Mutating an antibody Fv against a DUF306 protein

The target is a DUF306 domain-containing protein from Corynebacterium halotolerans.

Target sequence: MAVGAAAGALLLCGCDSPPGEDAPDPEGTWGSREPGHPELTLEADGRAHGTDGCNQFTGSWYLADTEITFVDMTSTLMACENVDDWFADAATATIDDDTMHCFDAAGREIGTLPRQG

Starting antibody Fv, with VH and VL each numbered sequentially: VH: DVQLQESGPSLVKPSQTLSLTCSVTGDLVKDARWSWIRKFPGNRLEYMGYVNNRGKTRYNPSLKSRISITRDTSKNQYYLDLNSVTTEDTATYYCANYGFTYWGQGTLVTVSA VL: DIVLTQSPATLSVTPGNSVSLSCRASQSVVKLLHWYQQKSHESPRLLIKYATTLESGIPSRFSGSGSGTDFTLSINSVETEDFGMYFCQQTMSFPWTFGGGTKLEIK

Here is the predicted structure of the unmutated complex.
């Protein structure tokens, strides 16, 4: 889809979105380029890839309504000292302006990623 | 260990408001997103709605004019209010986290005169 | 609302045999389809998330497959503790909806 992987979801987001949560624009790169920090790239074709600060990962993303879901995420299996690799536990996310709020599988917010650039 | 437990009346009269409490231990209500689900006689499940970690809610449109989900983060609880109930609201009510990995035990609420 | 149709409504099986349970969506849910088990007087238990991902702590005899509109839950070598109700649920489009369930019972 030429308008991100979530064009259908963007068309549906006009009905029940809270104020300040207009149709999200997930495509692009989020997080930090600094070593030891998470960096996530969401491609228009639904591919996701990046690092949790320690391991490299690849997978898929889907936009359902206003929520991003990460699916089939696989990663390398390195051990890293002194790295908070919290993004490894991310299952879903929401976007508030230029901040991605990431949640684990239980629904707990576990971190945020700023939009790059 | 996260645990959820529903509490409230088991019998409510038609036209009244059904009010339930979900008590949460092992996690903070303020940090997560929380759901209400109900199961009707005959095994039909219905997702009712959620409250997110910023206090915003989303409700099943079939219930929008009648449902309210609120929370009290100081008591680590969240709540369901369903107003103007009828006998068709008789069901077992469950609280659960947003990811559906933790569920309360369920509480049967019967609506009858 | 997306309607999920589960079949069969009841499935009788002898322990040790394998079964497959079907869930069909009225429109594509991609892979945002989840499976639950519910035994009598218990709360639902998440088995499979996102069509194919086994939830932590669930025995490996459970597996899920499918995408789009057609999904299958498979139980390889059914054990006596597996009898009960099985529900599918979609989270592609709000309100999230459940299927009508399949009862798995001893033959």
């Amino acid at each position: 889809m030429a308008v991100g992987a979530a064009a259908g979801a963007l068309l549906l987001c006009g009905c029940d979105s809270p104020p300040g949560e207009d149709a999200p624009d997930p495509e692009g790169t989020w997080g930090s380029r600094e070593p030891g920090h998470p960096e996530l790239t969401l491609e228009a074709d639904g591919r996701a890839h990046g690092t949790d600060g320690c391991n490299q990962f690849t997978g898929s993303w889907y936009l359902a309504d206003t929520e991003i879901t990460f699916v089939d995420m696989t990663s390398t299996l390195m051990a890293c000292e002194n790295v908070d690799d919290w993004f490894a536990d991310a299952a879903t996310a929401t976007i508030d302006d230029d901040t991605m709020h990431c949640f684990d599988a239980a629904g707990r917010e576990i971190g945020t990623l700023p939009r790059q650039g | 260990d996260v645990q959820l437990q529903e509490s409230g009346p088991s019998l409510v009269k038609p036209s009244q408001t059904l009010s339930l409490t979900c008590s949460v231990t092992g996690d903070l209500v303020k940090d997560a997103r929380w759901s209400w689900i109900r199961k009707f006689p005959g095994n039909r499940l219905e997702y009712m709605g959620y409250v997110n970690n910023r206090g915003k809610t989303r409700y099943n449109p079939s219930l929008k004019s009648r449902i309210s989900i609120t929370r009290d983060t100081s008591k680590n609880q969240y709540y369901l209010d369903l107003n103007s109930v009828t006998t068709e609201d008789t069901a077992t009510y469950y609280c659960a986290n947003y990811g559906f990995t933790y569920w309360g035990q369920g509480t049967l609420v019967t609506v009858s005169a | 609302d997306i309607v999920l149709t589960q079949s069969p409504a009841t499935l009788s099986v002898t322990p040790g045999n394998s079964v497959s349970l079907s869930c069909r969506a009225s429109q594509s849910v991609v892979k945002l389809l989840h499976w639950y088990q519910q035994k009598s007087h218990e709360s639902p238990r998440l088995l499979i998330k996102y069509a194919t991902t086994l939830e932590s702590g669930i025995p490996s005899r459970f597996s899920g497959s499918g995408s789009g509109t057609d999904f299958t839950l498979s139980i390889n070598s059914v054990e006596t503790e597996d009898f009960g109700m099985y529900f599918c649920q979609q989270t592609m489009s709000f309100p999230w909806t459940f299927g009508g369930g399949t009862k798995l019972e001893i033959k």

Nothing here is measured; all structures and effects on binding are computed predictions.

1. How does changing VH arginine 58 to lysine and VL threonine 52 to lysine look for binding, when Arg58 forms a salt bridge with target Asp65 and Thr52 only grazes target Asp72? Promising: predicted binding improves, and this variant becomes the parent sequence. Each lysine merely brushes the same aspartate as its predecessor, and the antibody shifts on the target. With a salt bridge lost, these contacts do not explain the gain.

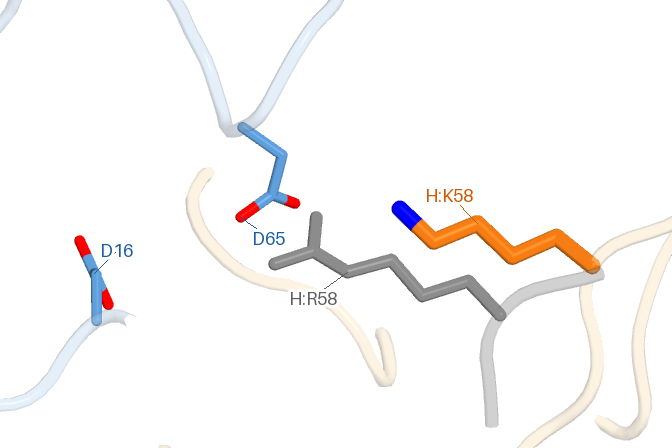
VH arginine 58 to lysine, with the old side chain gray, the new one orange, and target Asp16 and Asp65 blue. In every panel, a dashed line is a polar contact in that particular model; the text follows the consensus of the predictions, so the two can differ.

2. Would VH tyrosine 98 to arginine and VL tyrosine 50 to histidine tighten or loosen the grip on the target? Tyr98 packs against and hydrogen-bonds to target Glu67, while Tyr50 rests on target Thr69 and Val71. The predicted grip loosens greatly, so the parent sequence stays. No reliable binding arrangement emerges. Losing either tyrosine's packing could be responsible, and this pair alone cannot tell us which.

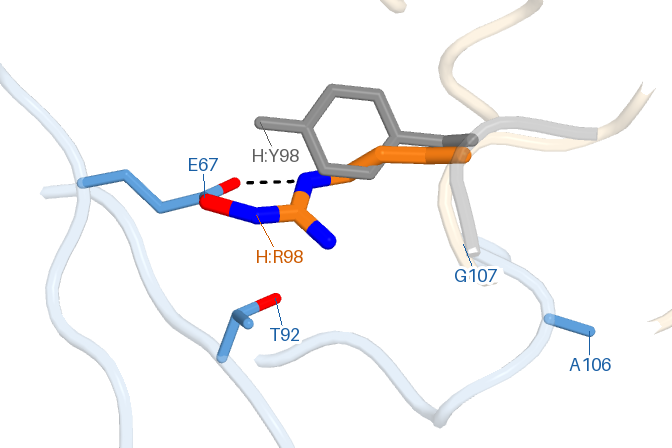
VH tyrosine 98 to arginine, with target Glu67, Thr92, Ala106 and Gly107.

3. Is the effect of VL valine 30 to isoleucine and VL tyrosine 50 to glutamate on affinity positive, negative, or null? Val30 lies against target Tyr62, and Tyr50 against target Thr69 and Val71. The computed effect is strongly negative, and both mutations are dropped. The new contacts are uncertain, but a charged glutamate may be a poor neighbor for the target's nonpolar Val71.

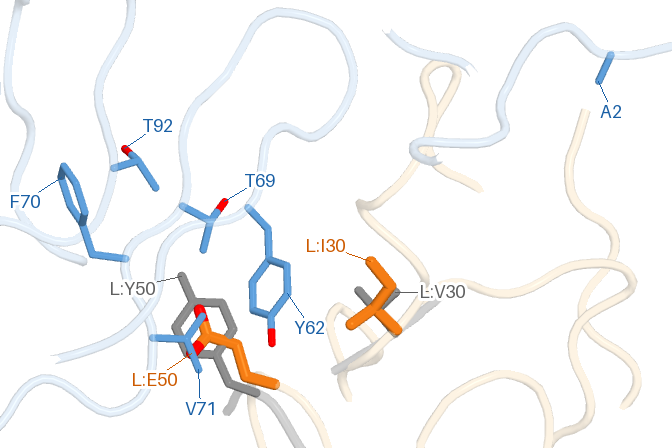
VL tyrosine 50 to glutamate and valine 30 to isoleucine, with target Tyr62, Thr69 and Val71.

4. Would ordering VH tyrosine 102 to phenylalanine, VL tyrosine 50 to arginine and VL serine 93 to glycine give us a better binder? Tyr102 has no consistent target contact, Tyr50 covers target Thr69 and Val71, and Ser93 skims target Asp65. No, the prediction is a much worse binder, so we keep the parent sequence. The variant cannot be placed with confidence. Charge at VL position 50 is again a suspect, although glycine could also make its loop too flexible.

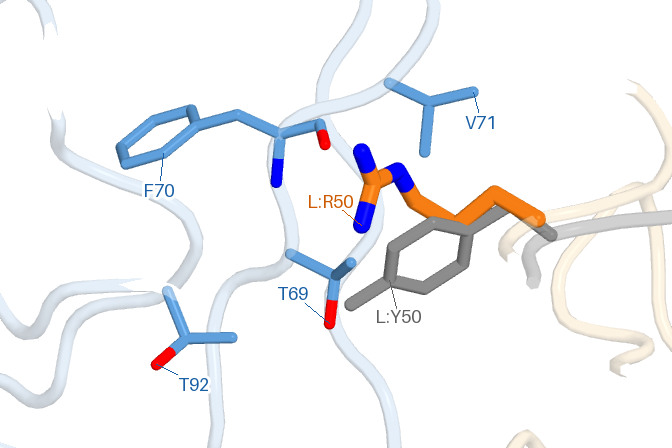
VL tyrosine 50 to arginine, with target Thr69, Phe70, Val71 and Thr92.

5. Would VH aspartate 27 to glutamate, VH glycine 99 to leucine and VL tyrosine 50 to lysine disrupt binding? Asp27 forms a salt bridge with target Arg108, Gly99 brushes target Ala105 and Ala106, and Tyr50 sits on target Thr69 and Val71. Yes, modelled binding is severely disrupted, and nothing is kept. Without a dependable structure the cause is open: lysine puts a charge where a ring packed, and leucine may not fit in glycine's space.

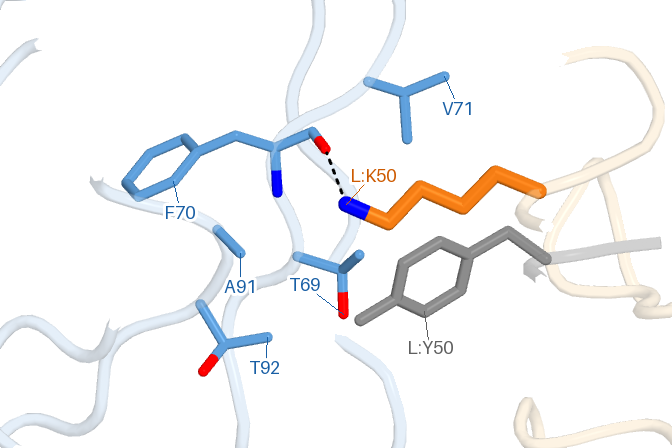
VL tyrosine 50 to lysine, with target Thr69, Phe70 and Val71.

6. How do VH aspartate 31 to glutamate, VH lysine 58 to serine and VH tyrosine 98 to asparagine look for binding? Asp31 shares a backbone hydrogen bond with target Glu109, Lys58 grazes target Asp65, and Tyr98 leans on and hydrogen-bonds to target Glu67. They look poor; predicted binding deteriorates sharply, and the parent sequence stands. No clear complex forms in the model. Asparagine can still make hydrogen bonds but lacks tyrosine's broad ring, which may account for part of the loss.

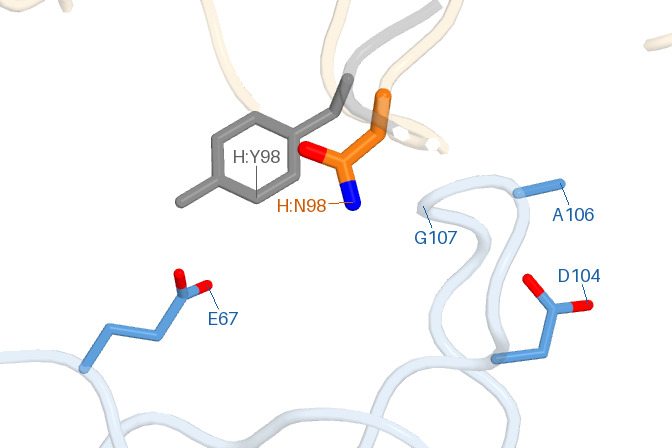
VH tyrosine 98 to asparagine, overlaid on the parent's pose, with target Glu67, Ala106 and Gly107.

7. Would VH aspartate 27 to glutamine and VL leucine 32 to isoleucine tighten or loosen the grip, given that Asp27 pairs with target Arg108 and Leu32 presses on target Thr69? They are expected to loosen it considerably, so neither is retained. The antibody's position becomes uncertain. Neutral glutamine cannot preserve the salt bridge, and isoleucine branches closer to the backbone than leucine, so either charge or shape may be the cause.

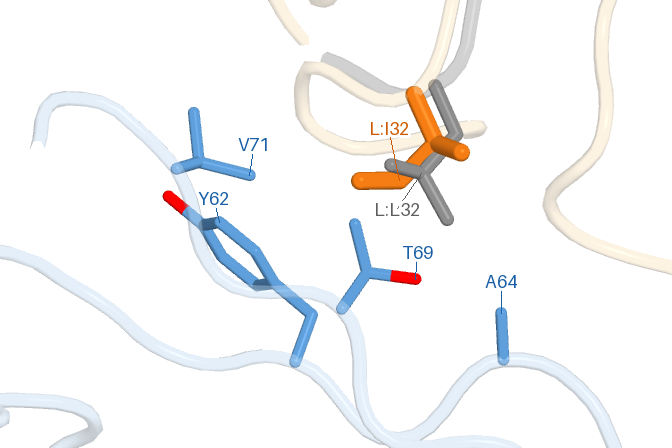
VL leucine 32 to isoleucine, with target Tyr62, Ala64, Thr69 and Val71.

8. Is the effect of VL lysine 31 to methionine, VL lysine 52 to leucine and VL methionine 92 to histidine positive, negative, or null? Lys31 makes a salt bridge to target Asp72, which Lys52 just reaches, and Met92 rests on target Ala64. The effect on predicted affinity is very negative, and the variant is discarded. Its contacts are unresolved. Removing both positive charges near target Asp72 is a plausible cost, as is putting polar histidine beside target Ala64.

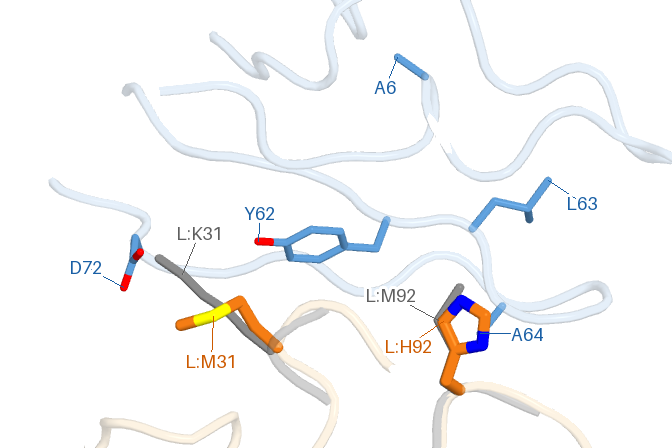
VL methionine 92 to histidine and lysine 31 to methionine, with target Tyr62, Ala64 and Asp72.

9. Would ordering VH tyrosine 98 to proline, VL tyrosine 50 to aspartate and VL threonine 91 to histidine give us a better binder than we have now? Tyr98 packs and hydrogen-bonds at target Glu67, Tyr50 meets target Thr69 and Val71, and Thr91 skims target Ala64. No, a far worse binder is predicted, leaving the parent sequence in place. There is no trustworthy structure to inspect, but two aromatic contact surfaces are gone, and proline may distort the third VH binding loop.

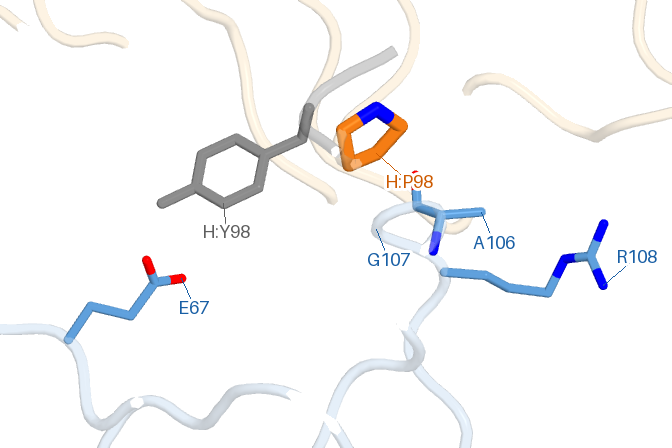
VH tyrosine 98 to proline, overlaid on the parent's pose, with target Glu67, Ala106, Gly107 and Arg108.

10. Would VH arginine 33 to histidine, VH lysine 58 to tyrosine and VL serine 93 to aspartate disrupt binding? Arg33 forms a salt bridge with target Glu67, hydrogen-bonds to target Thr92, lies against target Phe103 and pairs backbones with target Gly107. Lys58 and Ser93 lightly touch target Asp65. Yes, computed binding is badly disrupted, and none is carried forward. The model settles on no convincing complex. Shorter, mostly neutral histidine probably cannot replace the salt bridge, and the new aspartate may repel target Asp65.

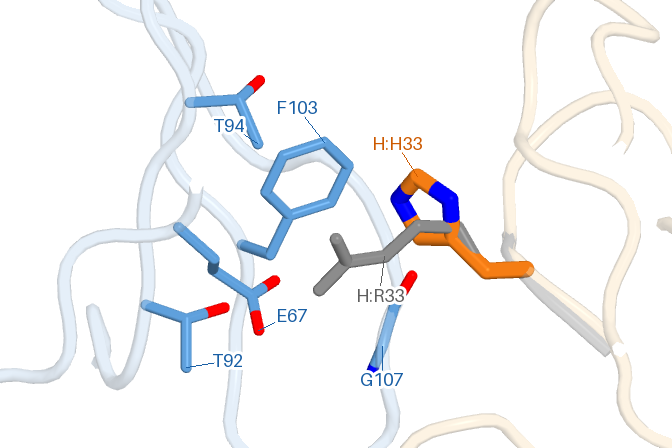
VH arginine 33 to histidine, overlaid on the parent's pose, with target Glu67, Thr92, Phe103 and Gly107.

11. How do VH lysine 56 to aspartate and VL tyrosine 50 to histidine look for binding, when Lys56 has no lasting target contact and Tyr50 covers target Thr69 and Val71? Very promising: predicted binding improves greatly, and this becomes the parent sequence. His50 packs against target Val71, while Asp56 also lacks a steady contact. Elsewhere, VH Arg33 gains a backbone hydrogen bond to target Ala106 and loses its bond to target Thr92, and VH Tyr98 settles against Ala106 too. VH Asp31 gives up its backbone bond to target Glu109 and replaces VH Ala32 against target Arg108. A smaller ring at VL position 50 may allow this adjustment, though neither mutation can be credited alone. Since histidine is tolerated here, VH Arg98 is the likelier culprit in variant 2.

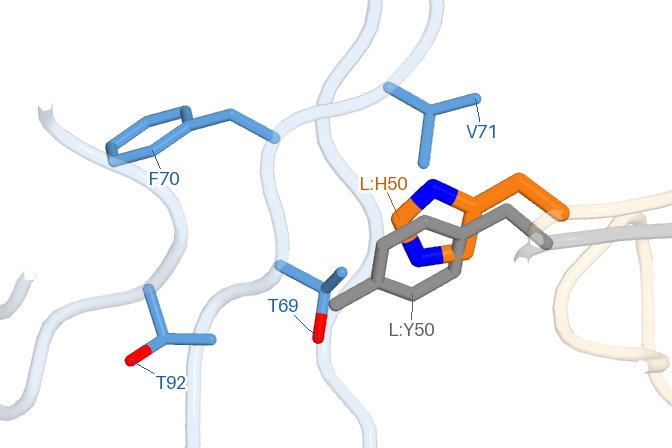
VL tyrosine 50 to histidine, with target Thr69, Phe70, Val71 and Thr92.

12. Would VH tyrosine 98 to tryptophan, VL valine 30 to glycine and VL lysine 52 back to threonine tighten or loosen the grip? Tyr98 hydrogen-bonds to target Glu67 and rests on target Ala106, Val30 leans on target Tyr62, and Lys52 grazes target Asp72. The modelled grip tightens, and all three enter the parent sequence. Trp98 gives up the hydrogen bond but spreads over target Ala105, Ala106 and Gly107. Gly30 and Thr52 only brush target Tyr62 and Asp72, respectively. VL Lys31 gains a backbone hydrogen bond to target Tyr62, and VH Ala32 takes back the packing on target Arg108 from VH Asp31. The broader ring may suit these small target residues, and glycine may let its loop approach more closely, but their contributions cannot be separated.

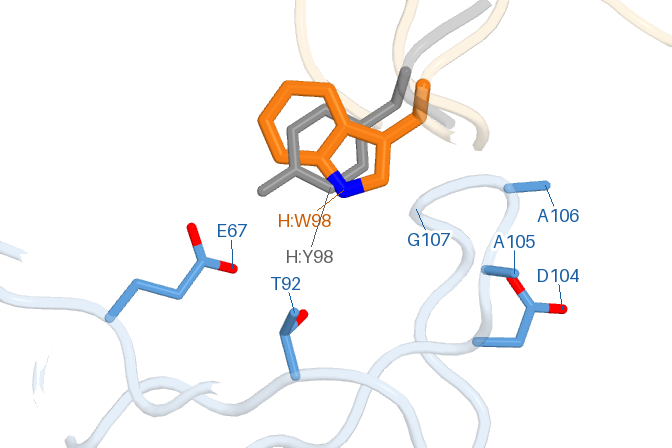
VH tyrosine 98 to tryptophan, with target Glu67, Ala105, Ala106 and Gly107.

13. Is the effect of VH aspartate 27 to glycine, VH alanine 32 to isoleucine and VH arginine 33 to isoleucine positive, negative, or null? Asp27 and Arg33 form salt bridges with target Arg108 and Glu67, respectively. Ala32 nestles against target Ala106 and Arg108, and Arg33 also pairs backbones with Ala106. The effect on computed affinity is strongly negative, so the parent sequence holds. No new contacts can be trusted, but losing both salt bridges and crowding a small residue's site are likely costs.

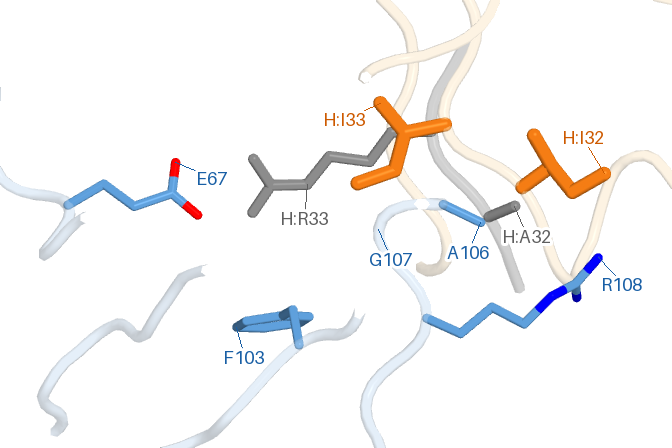
VH arginine 33 and alanine 32 to isoleucine, overlaid on the parent's pose, with target Glu67, Ala106 and Arg108.

14. Would ordering VH aspartate 31 to serine, VH tryptophan 98 to glutamine and VL leucine 32 to glutamate give us a better binder? Asp31 skims target Gly107 through Glu109, Trp98 covers target Ala105 through Gly107, and Leu32 meets target Tyr62 and Thr69. No, a much worse binder is expected, and the variant is set aside. Its placement is unreliable. Swapping two largely nonpolar side chains for polar ones probably costs packing on both chains.

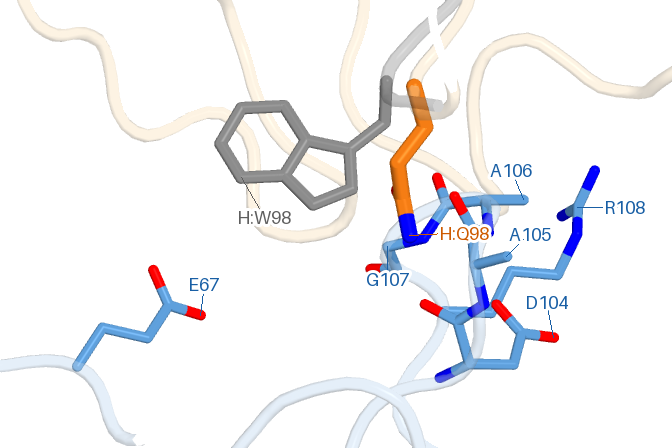
VH tryptophan 98 to glutamine, overlaid on the parent's pose, with target Ala105, Ala106 and Gly107.

15. Would VH aspartate 31 to tyrosine, VL histidine 50 to alanine and VL threonine 91 to phenylalanine disrupt binding? Asp31 brushes target Gly107 through Glu109, His50 rests on target Val71, and Thr91 grazes target Ala64. Yes, predicted binding suffers heavily, and the parent sequence remains. The replacements keep much the same contacts, with Phe91 also just reaching target Thr69, while VH Ala32 loses its packing on target Arg108. These small differences do not explain so large a drop.

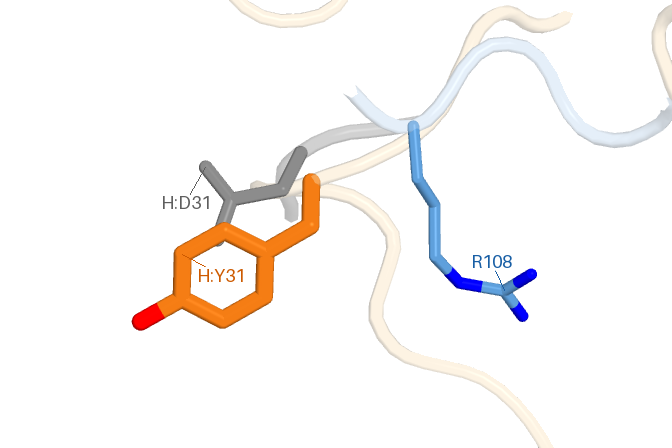
VH aspartate 31 to tyrosine, with target Arg108.

16. How do VH arginine 33 to lysine and VL leucine 32 to tyrosine look for binding? Arg33 holds target Glu67 by a salt bridge and target Ala106 by a backbone hydrogen bond, while Leu32 fits against target Tyr62 and Thr69. They look poor; modelled binding falls steeply, and neither is kept. The binding arrangement is unclear. Lysine keeps the charge but may lack arginine's reach, and tyrosine may be too bulky for leucine's place.

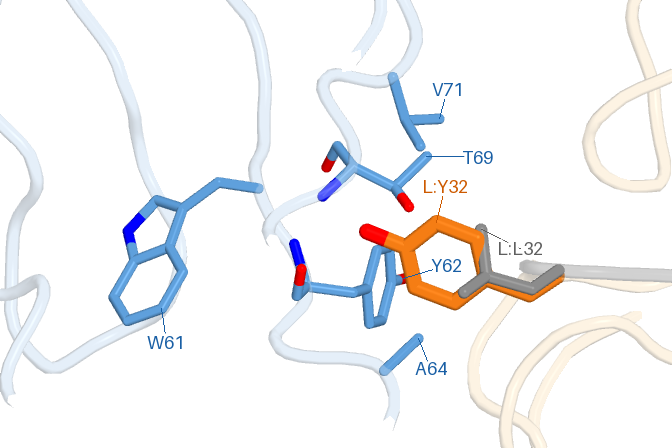
VL leucine 32 to tyrosine, overlaid on the parent's pose, with target Tyr62, Ala64, Thr69 and Val71.

The best design overall is variant 12, predicted to bind far better than the start, with a confidently modelled interface. It differs from the start by VH Asp56, Lys58 and Trp98, and VL Gly30 and His50.

Final sequence: VH: DVQLQESGPSLVKPSQTLSLTCSVTGDLVKDARWSWIRKFPGNRLEYMGYVNNRGDTKYNPSLKSRISITRDTSKNQYYLDLNSVTTEDTATYYCANWGFTYWGQGTLVTVSA VL: DIVLTQSPATLSVTPGNSVSLSCRASQSVGKLLHWYQQKSHESPRLLIKHATTLESGIPSRFSGSGSGTDFTLSINSVETEDFGMYFCQQTMSFPWTFGGGTKLEIK

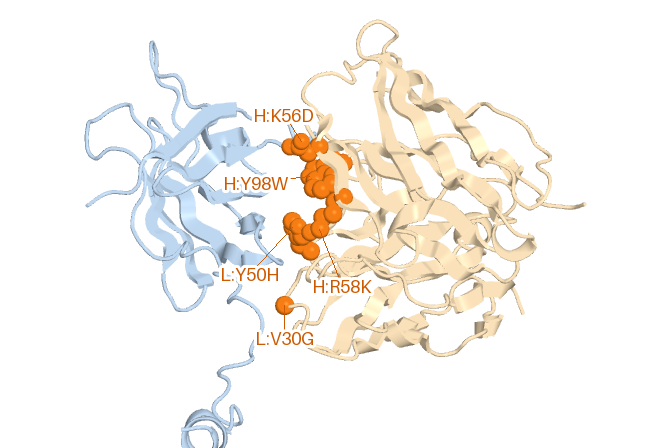
The whole final complex, with the target pale blue, the antibody pale orange, and side chains that differ from the start as orange spheres.

On VH, the predictions favor a broad aromatic side chain at position 98 over the target's Ala105 to Gly107 loop, with small Ala32 against target Ala106 and Arg108. They also favor keeping complementary charges: Asp27 for target Arg108, and Arg33 for target Glu67.

On VL, they favor a compact ring at position 50 against target Val71, leucine at 32 against target Tyr62 and Thr69, and nonpolar Met92 against target Ala64. Lys31 supplies a positive charge for target Asp72 and packs against target Tyr62 and Val71. The backbones of Lys31 and Phe94 hydrogen-bond to target Tyr62 and Asp65, respectively.

The predictions argue against nonaromatic residues at VH 98, charged ones at VL 50, and replacing VL Leu32 or the three residues that form the final salt bridges. Every variant combines mutations, so each of these preferences is an inference from the pattern across variants.